# Engineering an antibody Fv against a Peptococcus DUF503 protein

The target was a DUF503 domain-containing protein from Peptococcus: MTLFYLELQGTLPMAESLKEKRMPLESLKASLKRHYNVSVLEVGDRDKWQVALIGIAGLAGSDAQADRSMDDIINHADLNWPGDIRVQDRIFLL

The starting binder was an antibody Fv: VH: EVQLVESGGGLVQPGGSLRLSCAASEITFSGYAMRWVRQAPGKGLEWVSDITEYGKTNYADSVKGRFSISRDNSKNTMYLQMSDLRAEDTAVYYCARGRSLSWGGIEVWGQGTTVTVSS VL: DIQMTQSPASLSASVGDRVTISCQASQDIIYFLNWYQHKPGRAPKLLIFDADRLETGVPSRFSGSGSGTHFTLTISSLQPEDIATYYCLQEFSVLRTFGGGTKVEIK

Predicted structure:
Amino acid sequence: MTLFYLELQGTLPMAESLKEKRMPLESLKASLKRHYNVSVLEVGDRDKWQVALIGIAGLAGSDAQADRSMDDIINHADLNWPGDIRVQDRIFLL
Amino acid sequence: EVQLVESGGGLVQPGGSLRLSCAASEITFSGYAMRWVRQAPGKGLEWVSDITEYGKTNYADSVKGRFSISRDNSKNTMYLQMSDLRAEDTAVYYCARGRSLSWGGIEVWGQGTTVTVSS
Amino acid sequence: DIQMTQSPASLSASVGDRVTISCQASQDIIYFLNWYQHKPGRAPKLLIFDADRLETGVPSRFSGSGSGTHFTLTISSLQPEDIATYYCLQEFSVLRTFGGGTKVEIK
């Protein structure tokens, strides 16, 4: 059993306010929770509208399964985010 | 030393098409974003297109609708399909594999392939 | 499009000199700025990513600084092999843009 943590940075080059950040951020959080049964939270840069720092935690049956789950989550985020997605941290806990 | 190798360049008439390829034998493209950058004669570097590990594409406005980037990770190859070529597309085209935090790879470039669009 | 303005367009310096190259963005790009070295007949080479991070294998005489709209590349002690054109690249926007380049020569 593997607990994993994935930290993603999403850029928002077209956003000009914190209000314009909220919609893509909440949309991504909702879709991740729906598809992957994970906890999702903005974990930094809350005062910046040009970037979101997103923490994602979940459980998997093995390290190999956790890696596949993190790959799927990154792919989902990449395809559904209006800017770039960059992996800031990708770790196994426990 | 490991390098990316571009191919498919050449002389083409305006309005014509070419497909560029980018390959490597000793490093993997799987897990990495890939990029095309060009340099016209006497000019600086110009970004052309990106493709993410998972297939999301972006294009410079100057090539959007005419160029198409793709990748085949099983063949460790990236492509740039160029259509409706114009004189201003004449350049050396470089491919690059971006950095990856997940896999620890550094950014790697090819030596370039020359495209000449001449009427 | 985010415009990237480099200065100077060219410079000459002696071996051992401290060289500074500037890059100005038309809007806030935070730290999403890379520096590249391009020698004639060679592939471009990444020197600095994310404004101030040194790429693996790049000599420590190269450094980057800045955030927001103004960035610098510094060569602390210019060497003969540093003759090249240097480019900044912003990666904040999905429409990436290079600066116009700075040609560095030895005098």

The site combined a helix bearing Asn75, Asp78 and Leu79, strands bearing Gln9, Thr11 and Arg86, and loops around Pro13, Gln50 and Gly83. CDR-H2 met the helix, while the VL loops and CDR-H3 covered strands and loops.

Binder residues are marked VH or VL and numbered sequentially along each chain; unmarked residues are the target's. All structures and score-based outcomes came from computation, not experiment. Each design was made from, and compared with, the best design so far, and mutations were discarded unless described as kept.

## CDR-H2 and the target helix

VH Y54E was predicted to weaken binding greatly. The tyrosine had rested against Ile74 and Asn75, whereas the glutamate design could not be placed reliably. An acid near Asp78 may have added repulsion while giving up the ring's packing surface.

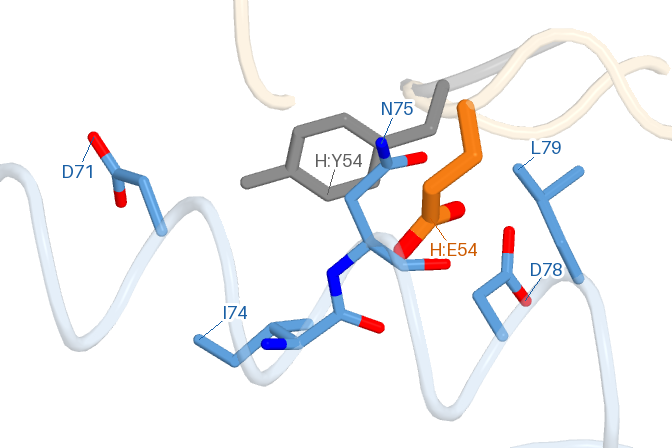
VH Y54E overlaid on the earlier pose near Ile74, Asn75 and Asp78, with the old side chain gray, the new one orange and target residues blue. Throughout, dashed lines are the polar contacts of just the one model drawn; the text counts only contacts that most of the models share.

With VH T52V, the modelled interaction became much weaker. Threonine had both touched Asp78 and hydrogen-bonded to it, and no dependable pose remained. Valine has nearly the same shape but no hydroxyl, which suggests that the hydrogen bond mattered.

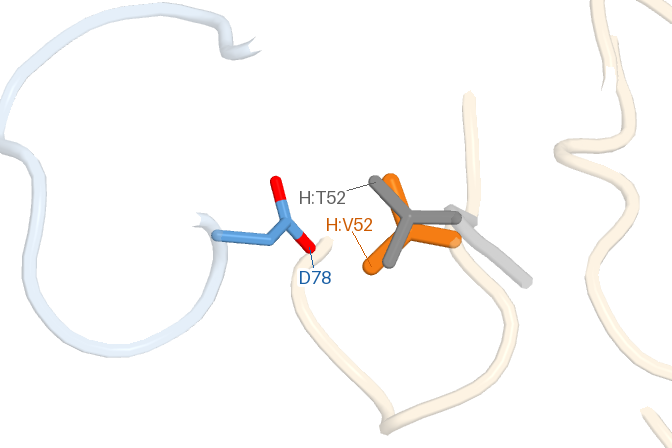
VH T52V beside Asp78.

Combining VH Y54I with VL I30V/S93E/R96F was predicted to destabilize the complex severely, leaving its arrangement uncertain. In CDR-L3, phenylalanine could not replace the salt bridge from VL Arg96 to Asp84. Side chains lying against the helix and Val51 also changed, so no single mutation could be blamed.

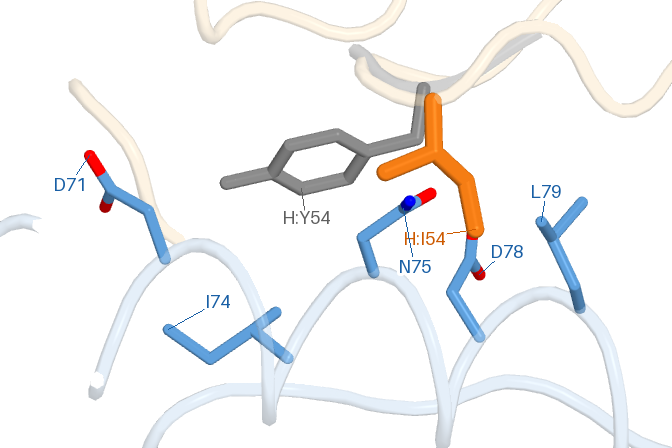
VH Y54I overlaid on the earlier pose near Ile74, Asn75 and Leu79.

VH Y54Q was far inferior by the score and gave no convincing pose. Because glutamine is neutral, charge alone seemed unlikely to explain the glutamate result. Both flexible polar side chains probably covered the helix less well than tyrosine.

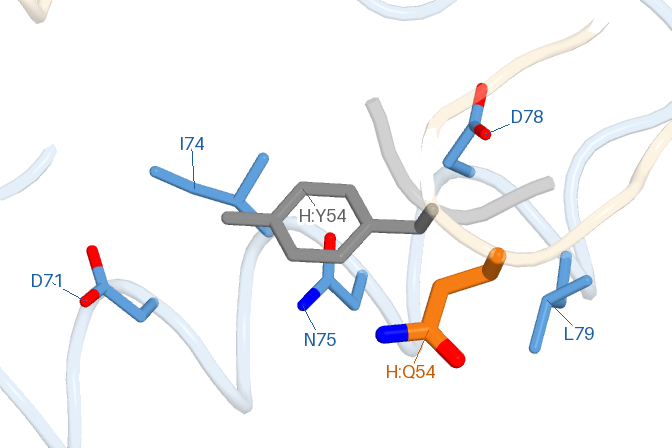
VH Y54Q beside Ile74, Asn75 and Asp78.

## The VL loops and their VH neighbours

VL F32L, in CDR-L1, was expected to hurt binding. Phenylalanine had lain across Gln9, Thr11 and Arg86, while the smaller leucine only grazed the first two. VH Tyr54 gained a contact with Asp71, apparently too little to compensate.

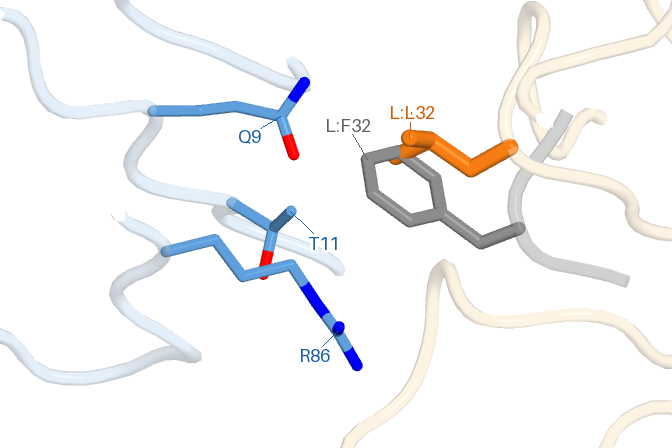
VL F32L beside Gln9, Thr11 and Arg86.

In CDR-L3, VL F92R was predicted to weaken binding sharply. The ring had sat against Pro13 and Gln50, and the arginine design had no trustworthy placement. Proline's nonpolar ring is plausibly a poor neighbour for a charged group.

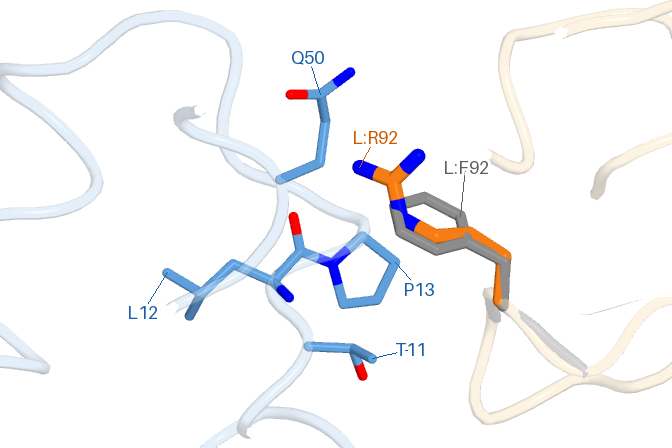
VL F92R overlaid on the earlier pose near Pro13 and Gln50.

VH Y54L/L101A with VL Y31F/F32N made the modelled interaction far weaker, with no settled pose. The mutations removed the hydroxyl of VL Tyr31, a residue hydrogen-bonded to Gln9, and the neighbouring ring over the strands. They also shortened VH Leu101 at Gln88 and altered the side chain on the helix, so the causes could not be separated.

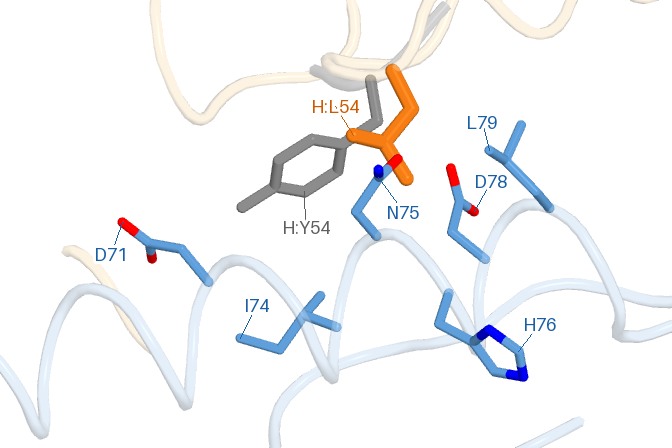
VH Y54L overlaid on the earlier pose near Ile74, Asn75 and Leu79.

The design carrying VH W103A and VL I30N/F32N/E91Y was much inferior by the score, and its pose was unresolved. VH Trp103 had made no consistent target contact, and VL Glu91 had only brushed Asp84. Putting asparagines at two CDR-L1 packing positions was one possible cause, although losing the tryptophan might also have reshaped CDR-H3.

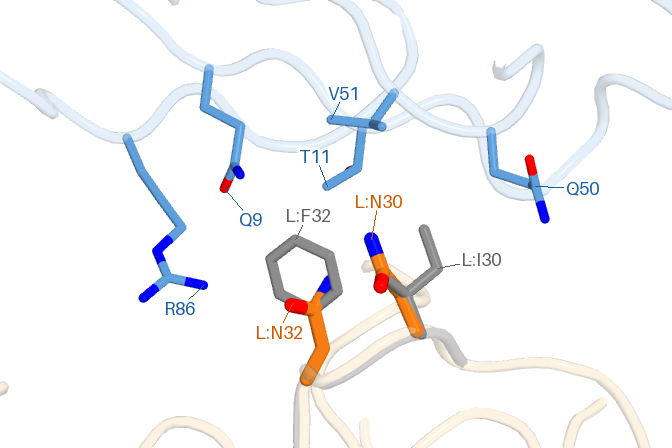
VL I30N/F32N overlaid on the earlier pose near Thr11, Gln50 and Val51.

VL V94L, in CDR-L3, was predicted to strengthen binding and was kept. Both residues lay against Gly83, so no new partner explained the gain. Glycine leaves its backbone exposed, and a longer side chain may have fitted that surface more closely.

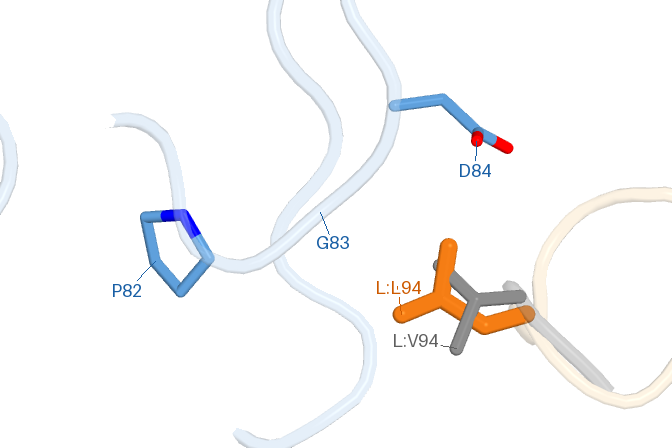
VL V94L beside Pro82, Gly83 and Asp84.

Together, VH Y54I/L101A and VL F32L/F92L were predicted to stabilize the complex, and all four were kept. VH Ile54 met Asn75, Asp78 and Leu79, further along the helix than the tyrosine, while VH Ala101 largely withdrew from Gln88. VL Leu92 preserved the contacts with Pro13 and Gln50, and VL Leu32 retained only Thr11.

Nearby, VL Ile30 reached Lys48, and VL Tyr31 gained packing and a hydrogen bond with Asp45. VH Lys56 stopped packing against Asp78, and Arg86 formed its salt bridge with VL Glu91 instead of VL Asp50. Smaller side chains may have let the Fv settle differently. No mutation could take sole credit, and since VL F32L alone had been unfavourable, either its context had changed or the others outweighed it.

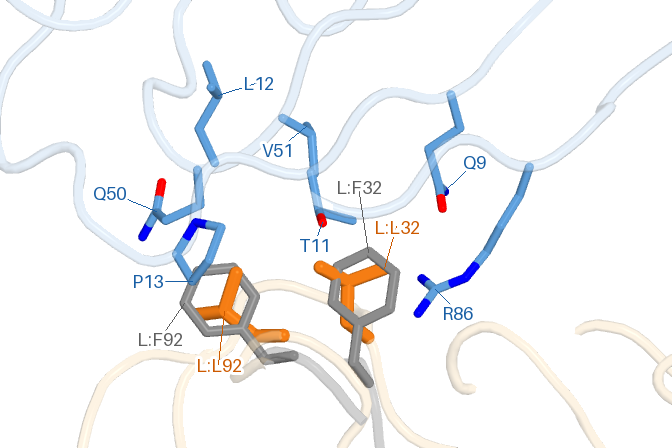
VL F32L/F92L beside Thr11, Pro13 and Gln50.

## Around Gln50, Gly83 and Arg86

VH E53S with VL I30N/Y31L/E91Y was expected to hurt binding badly, and no reliable complex emerged. VH Glu53 had scarcely reached Asn75, but the VL residues had been well engaged. Leucine could not reproduce the hydrogen bonds of VL Tyr31 to Gln9 and Asp45, nor tyrosine the salt bridge of VL Glu91. Either loss may have contributed.

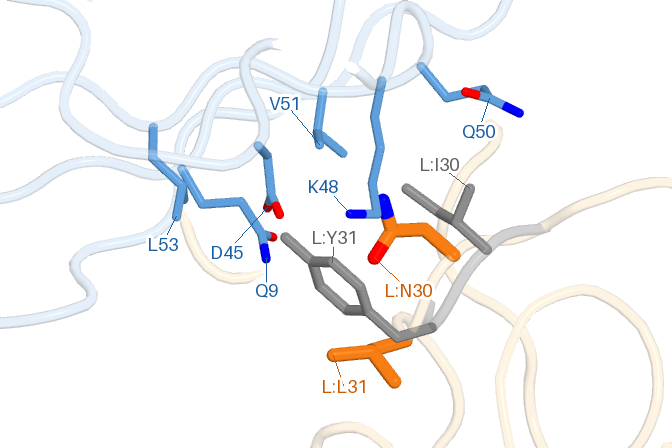
VL I30N/Y31L overlaid on the earlier pose near Gln9, Asp45, Lys48 and Val51.

After VL I30N/Y31K/E91Y/L94V, the modelled interaction was far weaker and its geometry uncertain. The new lysine might have paired with Asp45, but Lys48 was also close, and the earlier gain at Gly83 was reversed. All three designs containing VL I30N/E91Y had fared poorly, casting suspicion on that pair without isolating either mutation.

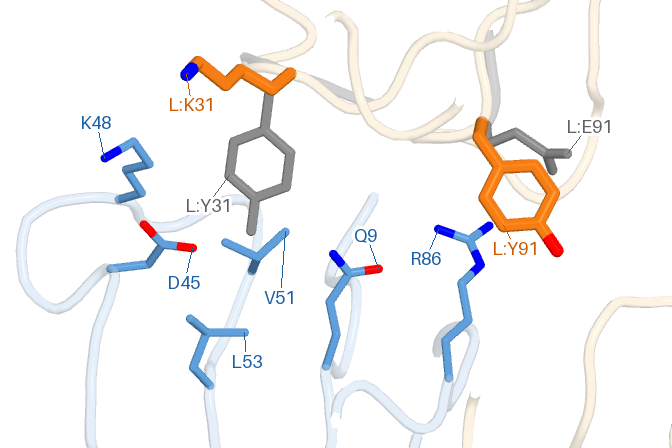
VL Y31K/E91Y overlaid on the earlier pose near Asp45, Lys48 and Arg86.

VL D28G was predicted to destabilize the complex markedly. The aspartate's hydrogen bond to Gln50 gave way to a glancing contact, and VL Tyr31 no longer leaned on Lys48. Glycine may have loosened CDR-L1 as well as removing a polar anchor.

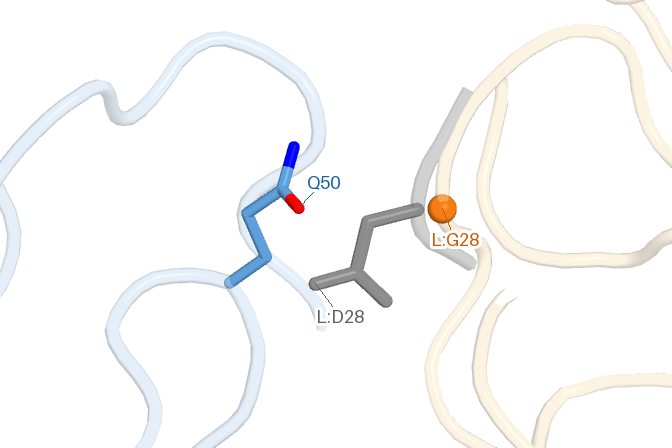
VL D28G beside Gln50.

VL L94Q left predicted binding essentially unchanged, so leucine stayed. Glutamine also rested on Gly83, suggesting that reach mattered more here than hydrophobicity.

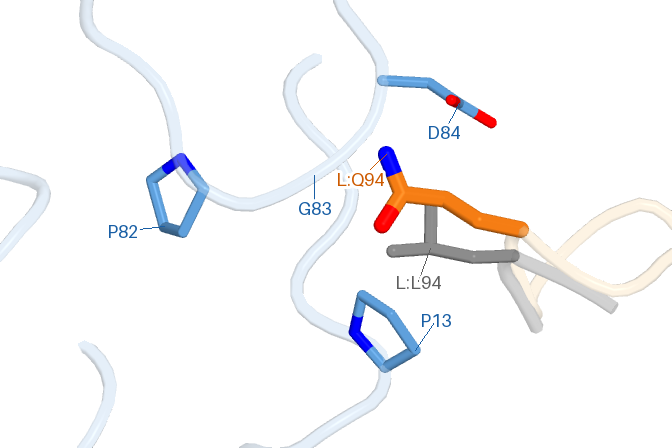
VL L94Q beside Pro13, Pro82 and Gly83.

## Across the helix and strands

VH T52L/I54V with VL I30V/S93N was far inferior by the score. VH Leu52 touched Asp78 without hydrogen-bonding to it, VH Val54 lost its contact with that residue, and VH Lys56 lost its bond to the Asp78 backbone. VL Val30 retained its partners and VL Asn93 met Pro13, but VL Tyr31 left Lys48. The losses around Asp78 offered a likely explanation, consistent with VH T52V.

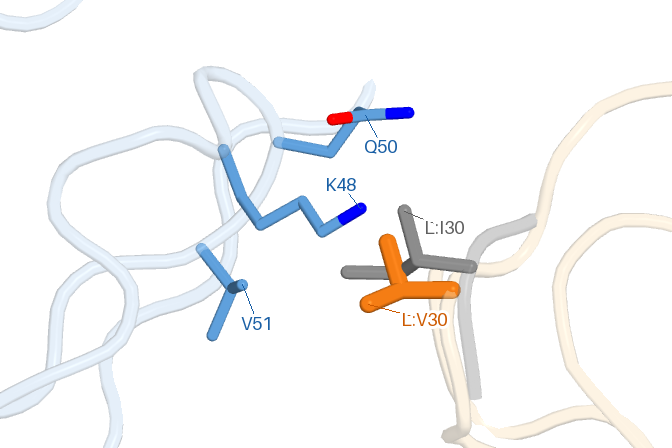
VL I30V beside Lys48, Gln50 and Val51.

VL L32Y was predicted to weaken binding greatly. Leucine had sat against Thr11, and the tyrosine design could not be positioned with confidence. Since phenylalanine had suited the starting design, either the extra hydroxyl was unwelcome or the rearranged interface no longer had room for a ring.

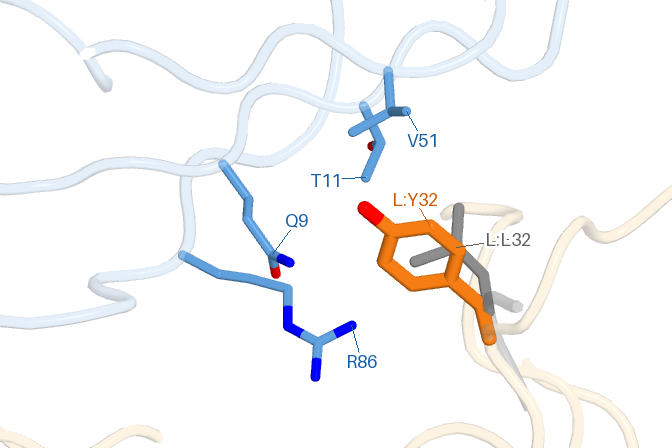
VL L32Y beside Gln9, Thr11 and Arg86.

With VH S102G, in CDR-H3, the modelled interaction became stronger, and the mutation was kept. Serine had pressed against Arg90, whereas glycine only skimmed Val87 and Arg90. Reduced contact did not itself explain the gain; glycine may have relieved crowding or allowed a better backbone conformation.

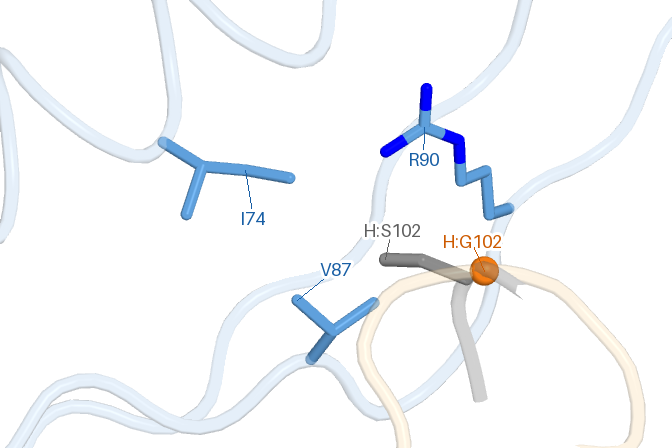
VH S102G beside Ile74, Val87 and Arg90.

## The whole interface

The best design overall carried VH Y54I/L101A/S102G and VL F32L/F92L/V94L: VH: EVQLVESGGGLVQPGGSLRLSCAASEITFSGYAMRWVRQAPGKGLEWVSDITEIGKTNYADSVKGRFSISRDNSKNTMYLQMSDLRAEDTAVYYCARGRSAGWGGIEVWGQGTTVTVSS VL: DIQMTQSPASLSASVGDRVTISCQASQDIIYLLNWYQHKPGRAPKLLIFDADRLETGVPSRFSGSGSGTHFTLTISSLQPEDIATYYCLQELSLLRTFGGGTKVEIK

It was predicted to bind far better than the starting Fv, and its interface was modelled with confidence.

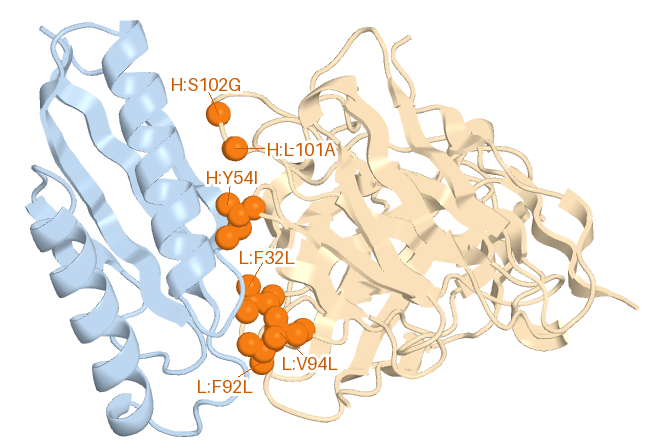
The final complex, with the target pale blue, the binder pale orange and side chains that differ from the start as orange spheres.

On the helix, the predictions favoured hydrogen bonding to Asp78 by VH Thr52, beside a ring or isoleucine at VH position 54. VH Lys56, never varied, finished with a salt bridge to Asp78 and bonds to the backbone of Asp78, Trp81 and Gly83. Small residues were accommodated at VH positions 101 and 102, although only the glycine was tested alone.

In VL, the favoured design placed nonpolar side chains on the strands and loops: VL Ile30 against Lys48, Gln50 and Val51, VL Leu32 against Thr11, and VL Leu92 against Pro13. Leucine or glutamine served at VL position 94, over Gly83. Polar anchors ran from VL Asp28 to Gln50, VL Tyr31 to Gln9 and Asp45, VL Glu91 to Arg86, and VL Arg96 to Asp84, with only the first tested in isolation.

The predictions argued against removing the VH Thr52 hydroxyl or the VL Asp28 side chain, and against glutamate or glutamine at VH position 54, arginine at VL position 92 and tyrosine at VL position 32.